# Nanobody mutants against a bacterial uroporphyrin-III C-methyltransferase

The starting design is a nanobody modelled against a helical, largely acidic face of bacterial uroporphyrin-III C-methyltransferase.

Target: MTQIWTKRAYAEAHANDGTRILVDRVWPRGVSKHDLNIAAWEKDVAPSKDLRQWFNHDPGKWDEFRDAYFAELDKRRDAVERIAGQVREGRVTLIYGAKDERHNNAVALKDYLERRSVT

Starting design: QLQLQESGPGLVKPSETLSLTCTVSGGSISRGRYFWGWIRQPPGKGLEWIGDIYLGAITYYNPSLENRVTISVDTSKNQFSLKLSSVTAADTAVYYCARKVGFLFGGLGFDVRGQGTLVTVSS

This is the structural model for those sequences.
Amino acid sequence: MTQIWTKRAYAEAHANDGTRILVDRVWPRGVSKHDLNIAAWEKDVAPSKDLRQWFNHDPGKWDEFRDAYFAELDKRRDAVERIAGQVREGRVTLIYGAKDERHNNAVALKDYLERRSVT
Amino acid sequence: QLQLQESGPGLVKPSETLSLTCTVSGGSISRGRYFWGWIRQPPGKGLEWIGDIYLGAITYYNPSLENRVTISVDTSKNQFSLKLSSVTAADTAVYYCARKVGFLFGGLGFDVRGQGTLVTVSS
Repeated sequence: MTQIWTKRAYAEAHANDGTRILVDRVWPRGVSKHDLNIAAWEKDVAPSKDLRQWFNHDPGKWDEFRDAYFAELDKRRDAVERIAGQVREGRVTLIYGAKDERHNNAVALKDYLERRSVT
Repeated sequence: QLQLQESGPGLVKPSETLSLTCTVSGGSISRGRYFWGWIRQPPGKGLEWIGDIYLGAITYYNPSLENRVTISVDTSKNQFSLKLSSVTAADTAVYYCARKVGFLFGGLGFDVRGQGTLVTVSS
């Protein structure tokens, strides 16, 4: 069973989260290292600055954002494989800062990883 | 139906800027979720991805070329362009423009491609 979860950085960490990986480019404001309790910070899988600014958390741009973000992830194979390796070993929770829990980079990264596990 | 055609000078002097235009007919470059990009093939060598532009705004470049390459869109003319600065003989190649759905085969995948145009860099 390979299960990938997503959780906001501001939500409480639980043992059931498994391996917690921060996938934003910047550290979440006001969250201590102790409280965030991550095993890794994978900055290289965060969306590029230009893409993030273009998206600007607009749900109407979600499909377009995923297209571009998947193309960016295809260029960052080492970072993607580090996360995929952790997923093969147990539950991974992708940690993100955005307020929108449905349309964010962690949800898109989860989708990307799940599609690649089928091949 | 959709057709892409490369145009521009076939001969460029070393240190100058290579400039190509891709004219799109039978469809609009501002519609849909497509990447528009450039690939090239140097004589006797394999294909090399140059770069793409998405939604007329977001550009992705081959890291080996990123300091010298600019891709842009002119929606009013239904065209996109390549500029490659500071060229050398190593930039001699057949250049192709292409429409792509994503980033496949290291950037070499496409669903529509132009016929290609040879650009020679020579004194």

The binder's R33, in CDR1, forms salt bridges with target D63 and D67 and touches E64. In CDR2, Y54 hydrogen-bonds to target D67 and the E64 backbone, Y60 hydrogen-bonds to target E72, and L55 and I58 lean on target W54. Binder F35 meets target A71, framework W49 meets target K75, and F103 in CDR3 covers target A71, D74 and K75.

All structures and binding effects here are computed estimates that only experiments could confirm. Each mutant is made from the incumbent, the best design so far, and every mutation is in the binder.

## 1. Y54->F + Y60->F

Problem: Is the nanobody a worse binder after Y54->F + Y60->F?

Solution: Yes, it is predicted to bind far worse, and it cannot be placed reliably on the target. Both rings remain, but their hydroxyls go, suggesting that hydrogen bonding by one or both tyrosines matters.

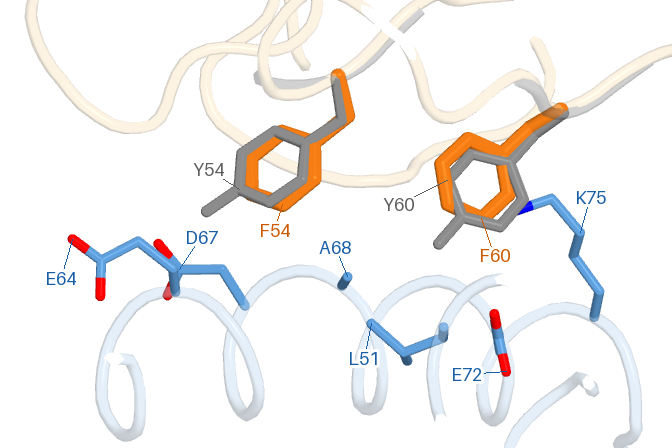
Y54->F + Y60->F, with old side chains gray, new ones orange and target residues, including E64, D67 and E72, blue. Dashes in these pictures mark polar contacts in a single prediction; a bond that most other predictions lack is treated as absent in the text.

## 2. R33->N + F103->Y

Problem: If built, would R33->N + F103->Y beat the incumbent?

Solution: Probably not; it is expected to fall far short. Its position is uncertain, but neutral asparagine cannot keep the salt bridges to target D63 and D67. That loss could mask any effect of the new CDR3 hydroxyl.

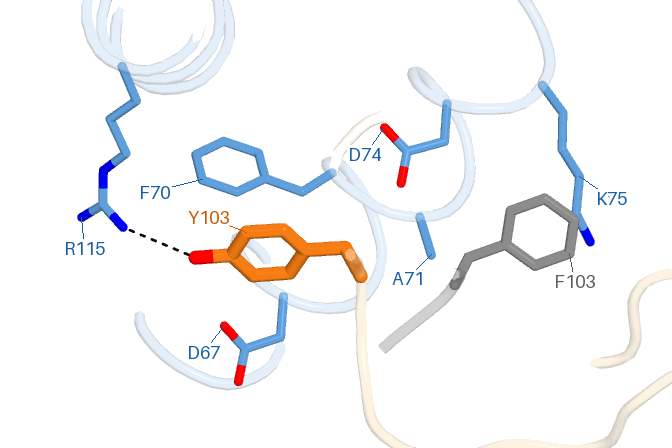
F103->Y near target F70, A71 and D74.

## 3. I58->F + Y60->M

Problem: Plainly, does I58->F + Y60->M help or harm binding?

Solution: It harms predicted binding greatly, leaving no dependable complex. Methionine cannot reproduce the tyrosine's hydrogen bond to target E72, while phenylalanine adds bulk beside target W54. Either could be responsible.

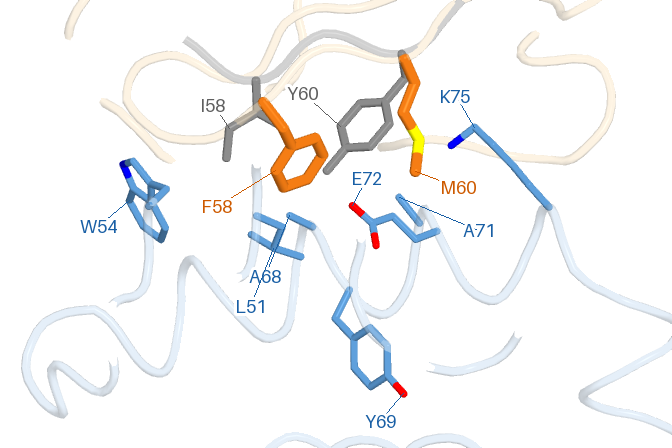
I58->F + Y60->M near target L51, W54 and E72.

## 4. R33->S + F103->Y

Problem: Does R33->S + F103->Y bind worse than the incumbent?

Solution: Yes, far worse by prediction, with no settled placement. Serine, like asparagine, is short and uncharged, so target D63 and D67 presumably lose their partner. Both mutants also carry F103->Y, so the cause stays open.

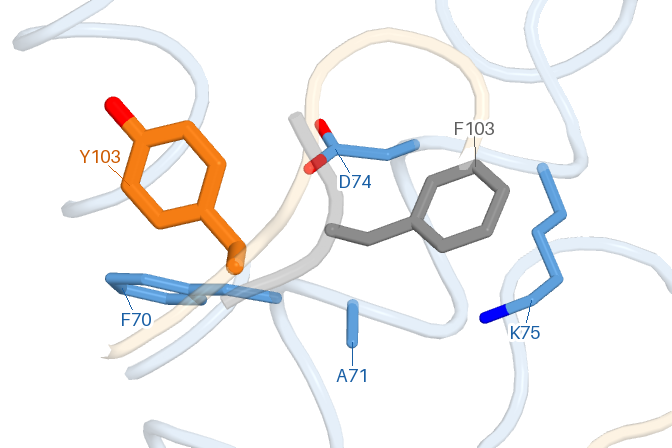
F103->Y near target A71, D74 and K75.

## 5. Y54->Q + L55->H

Problem: Would Y54->Q + L55->H, once made, outbind the incumbent?

Solution: Probably not; it is computed to be far weaker, and its contacts are unclear. Two CDR2 residues that lay against target W54, E64 and A68 become more polar. Hydrogen-bonding groups alone may be no substitute for their shape.

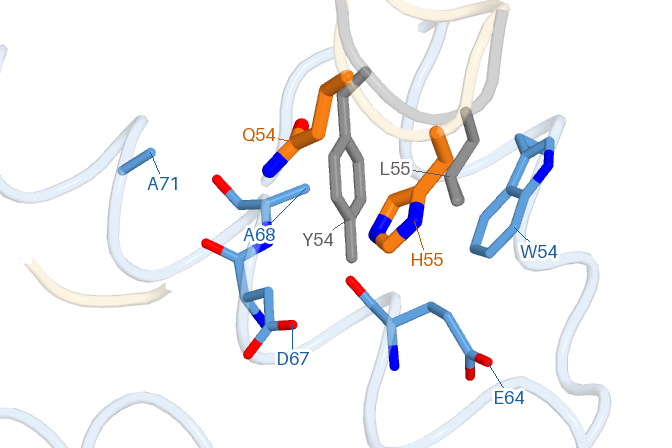
Y54->Q + L55->H near target W54, E64 and D67.

## 6. R33->E + F103->V

Problem: Does R33->E + F103->V help or harm?

Solution: It severely harms modelled binding, and no convincing arrangement emerges. Glutamate is probably repelled by target D63, E64 and D67, and valine offers target A71 less surface than the ring did.

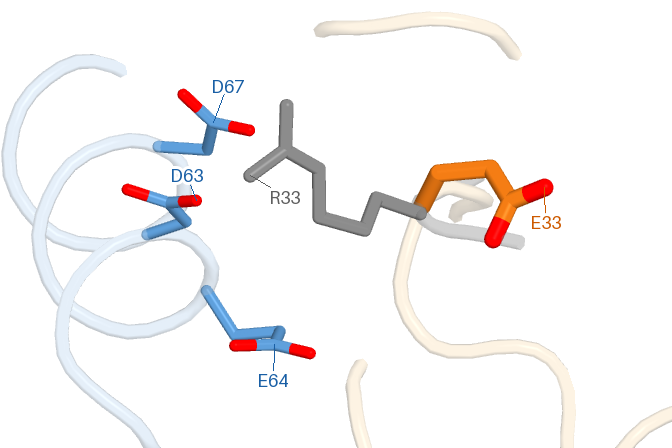
R33->E near target D63, E64 and D67.

## 7. L55->V + I58->L

Problem: Is binding worse after L55->V + I58->L?

Solution: Yes, it is predicted to be far worse. Both residues beside target W54 stay hydrophobic, so length and branching may matter. Without a trustworthy structure, contacts cannot explain so large a drop.

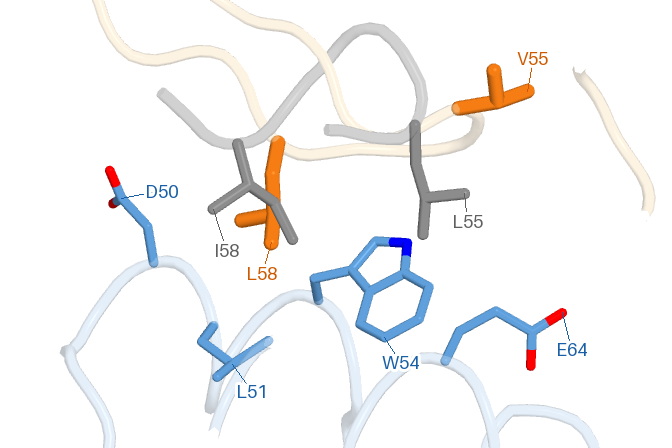
L55->V + I58->L near target L51, W54 and E64.

## 8. R33->S + Y60->F

Problem: Assuming R33->S + Y60->F were built, would it beat the incumbent?

Solution: Probably not; it is expected to trail badly, and its orientation is unresolved. It removes both the charge facing target D63 and D67 and the hydroxyl facing target E72, plausibly loosening two separate anchors.

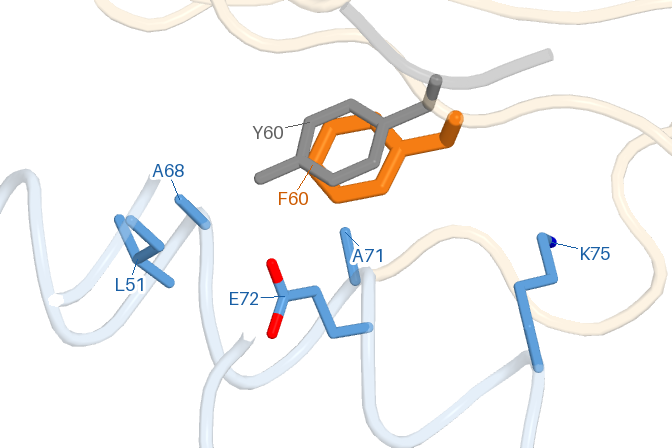
Y60->F near target A68, A71 and E72.

## 9. R33->K + Y60->D

Problem: Is R33->K + Y60->D helpful or harmful?

Solution: Very harmful, by prediction, with no clear binding mode. Lysine keeps the charge but lacks arginine's reach and forked hydrogen-bonding group. Aspartate replaces a ring with an acid that target E72 may repel.

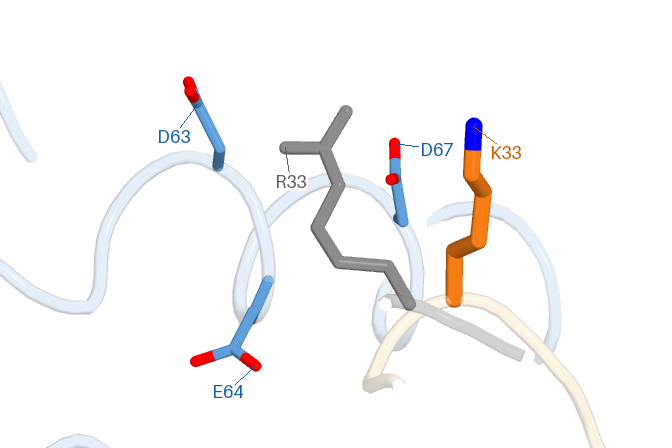
R33->K near target D63, E64 and D67.

## 10. R33->W + L55->N

Problem: Does R33->W + L55->N make a worse binder?

Solution: Yes, computed binding is far worse, and the fit is uncertain. Tryptophan brings the target's aspartates bulk without charge, and polar asparagine is probably a poorer neighbour for target W54 than leucine.

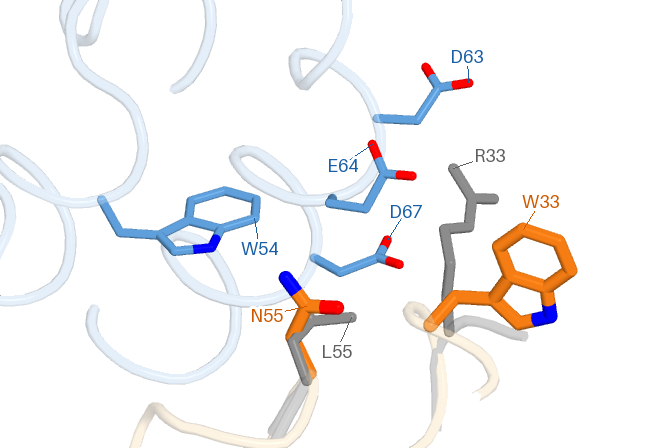
R33->W + L55->N near target W54, D63 and D67.

## 11. R33->H + Y54->N

Problem: Would a nanobody carrying R33->H + Y54->N outdo the incumbent?

Solution: Probably not; it is predicted to fall far behind, with no reliable docking position. Both original residues engage target D67, which the shorter asparagine and mostly neutral histidine may fail to hold.

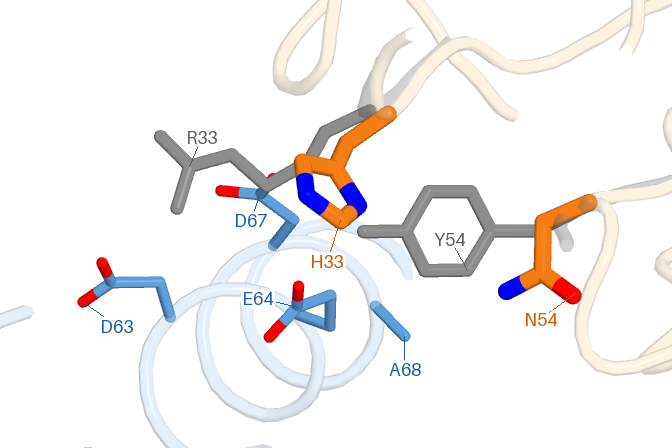
R33->H + Y54->N near target D63, E64 and D67.

## 12. A57->R + F103->Y

Problem: Plainly, does A57->R + F103->Y help or harm binding?

Solution: It helps predicted binding, and this mutant becomes the incumbent. In CDR2, A57 had no lasting contact, whereas R57 lies against target W54. Y103 hydrogen-bonds to target D74 and makes a backbone hydrogen bond with target D67. It keeps the packing on target A71 and D74, adds D67 and F70, and leaves K75.

Other contacts shift. Binder F35 and Y54 now press on target D67, and Y60 moves its hydrogen bond from target E72 to the A68 backbone. Binder Y54 loses its bond to the target's E64 backbone, and I58 comes off target W54.

Neither mutation is tested alone, but F103->Y is evidently acceptable here, which points to the loss of R33 as the trouble in mutants 2 and 4.

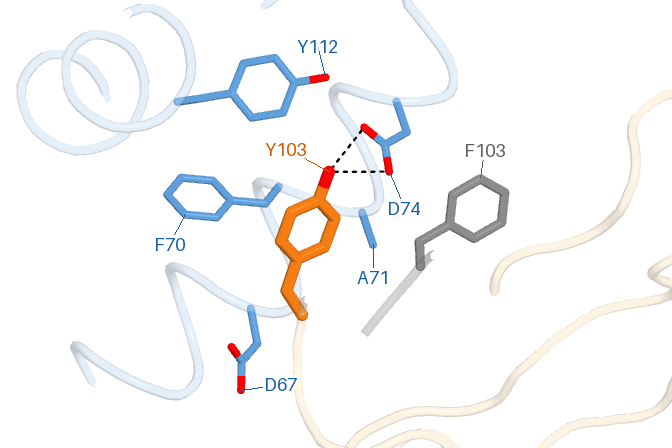
F103->Y near target D67, F70 and D74.

## 13. Y54->F + Y60->F

Problem: Is the new incumbent a worse binder after Y54->F + Y60->F?

Solution: Yes, it is again predicted to be far worse, with no credible complex. The tyrosines now hydrogen-bond to target D67 and the A68 backbone. At least one hydroxyl seems to matter even with the added contacts nearby.

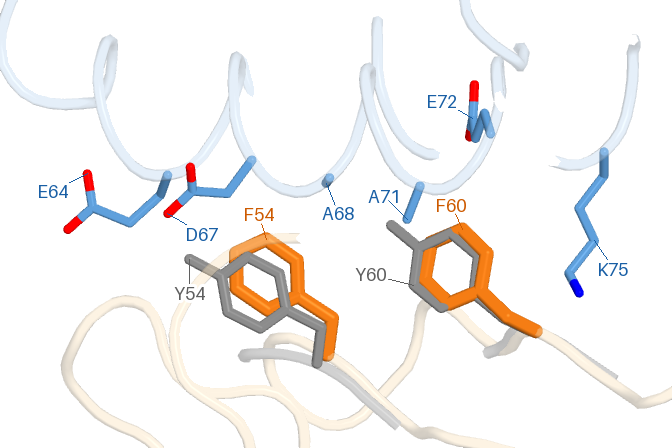
Y54->F + Y60->F near target D67, A68 and E72.

## 14. R57->Y + Y103->R

Problem: If made, would R57->Y + Y103->R beat the incumbent?

Solution: Probably not; it is expected to be far weaker, and its placement is doubtful. Arginine might pair with target D74, but it lacks the ring that rested on target F70 and A71. The effect of tyrosine beside target W54 cannot be separated out.

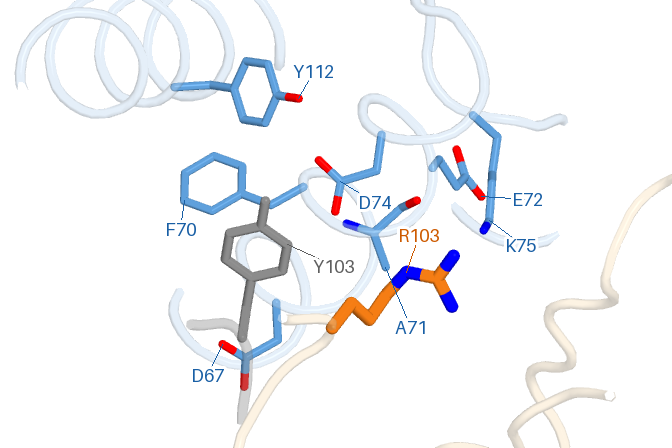
Y103->R near target F70, A71 and D74.

## 15. R33->H + L55->M

Problem: Does R33->H + L55->M help or harm?

Solution: It harms computed binding greatly, leaving the interface undefined. Histidine probably forfeits the salt bridges to target D63 and D67, and flexible methionine may fit target W54 and E64 less snugly than leucine.

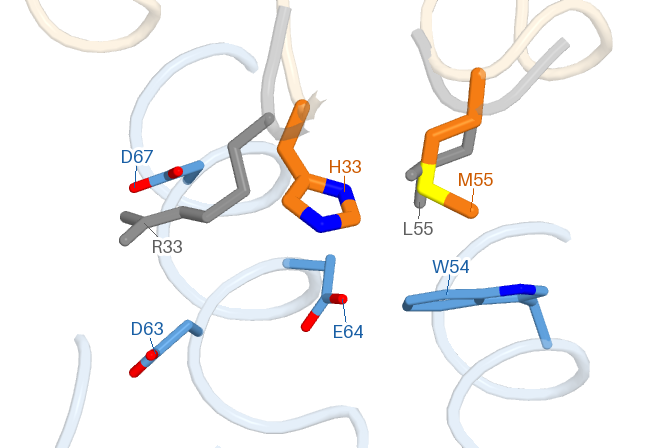
R33->H + L55->M near target W54, D63 and D67.

## 16. R57->I + F105->L

Problem: Does R57->I + F105->L bind worse than the incumbent?

Solution: Yes, it is predicted to bind worse. I57 still touches target W54, but in CDR3, L105 loses the hold F105 had on target F70, Y112, R115 and R116. That missing ring is the likelier cause, though it is not isolated. Binder I58 regains target W54 and Y60 its bond to target E72, while packing lapses between Y60 and target A71 and between Y103 and target D67.

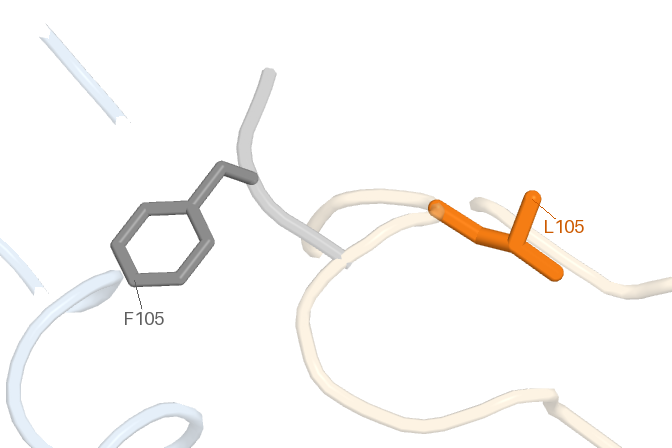
F105->L, with no target residue near enough to be drawn.

## 17. R57->F + I58->F

Problem: Assuming R57->F + I58->F were built, would it beat the incumbent?

Solution: Most likely, yes; predicted binding is far better, and both mutations are kept. F57 maintains the contact with target W54. Where I58 only grazed target L51 and A68, F58 settles against target D50, L51 and W54. The binder's framework E66 also gains a salt bridge to target K75.

The two rings plausibly cover the hydrophobic patch around the target's tryptophan more fully, though neither can take sole credit. Since F58 fits here, Y60->M becomes the likelier problem in mutant 3.

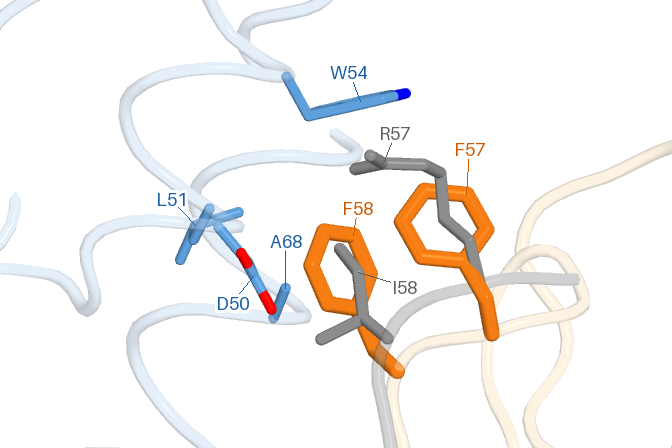
R57->F + I58->F near target D50, L51 and W54.

## What this target wants

Mutant 17 is the best overall. It differs from the start by A57->F + I58->F + F103->Y and is predicted to bind far better, with a confidently modelled interface.

Final design: QLQLQESGPGLVKPSETLSLTCTVSGGSISRGRYFWGWIRQPPGKGLEWIGDIYLGFFTYYNPSLENRVTISVDTSKNQFSLKLSSVTAADTAVYYCARKVGYLFGGLGFDVRGQGTLVTVSS

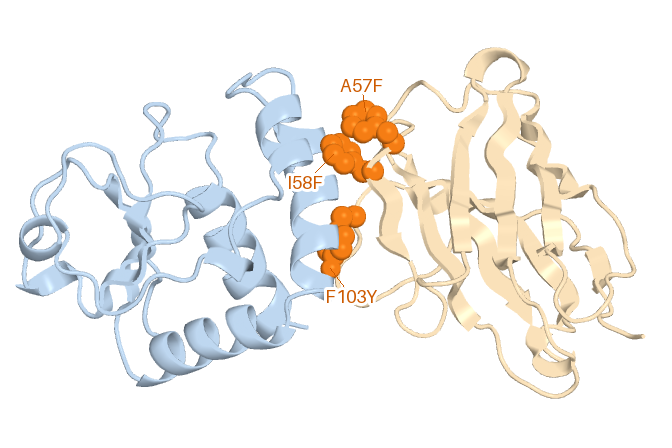
The final complex, with the target pale blue, the binder pale orange and the side chains that differ from the start as orange spheres.

The predictions favor an aromatic binder surface with well-placed polar groups. For the target's acidic helix, that means arginine at binder position 33, facing target D63 and D67, and tyrosines at 54, 60 and 103, hydrogen-bonding to target D67, the A68 backbone and D74 respectively. Around target W54, they favor leucine at 55 and phenylalanines at 57 and 58. Binder F105 covers target F70, Y112, R115, R116 and T119, with support from binder F35 and E66.

They disfavor replacing R33, removing both hydroxyls at 54 and 60, putting acids opposite the target's acids, reshaping L55, and giving up the rings at 103 or 105. Each warning rests on paired mutations, so any single position's share remains an inference.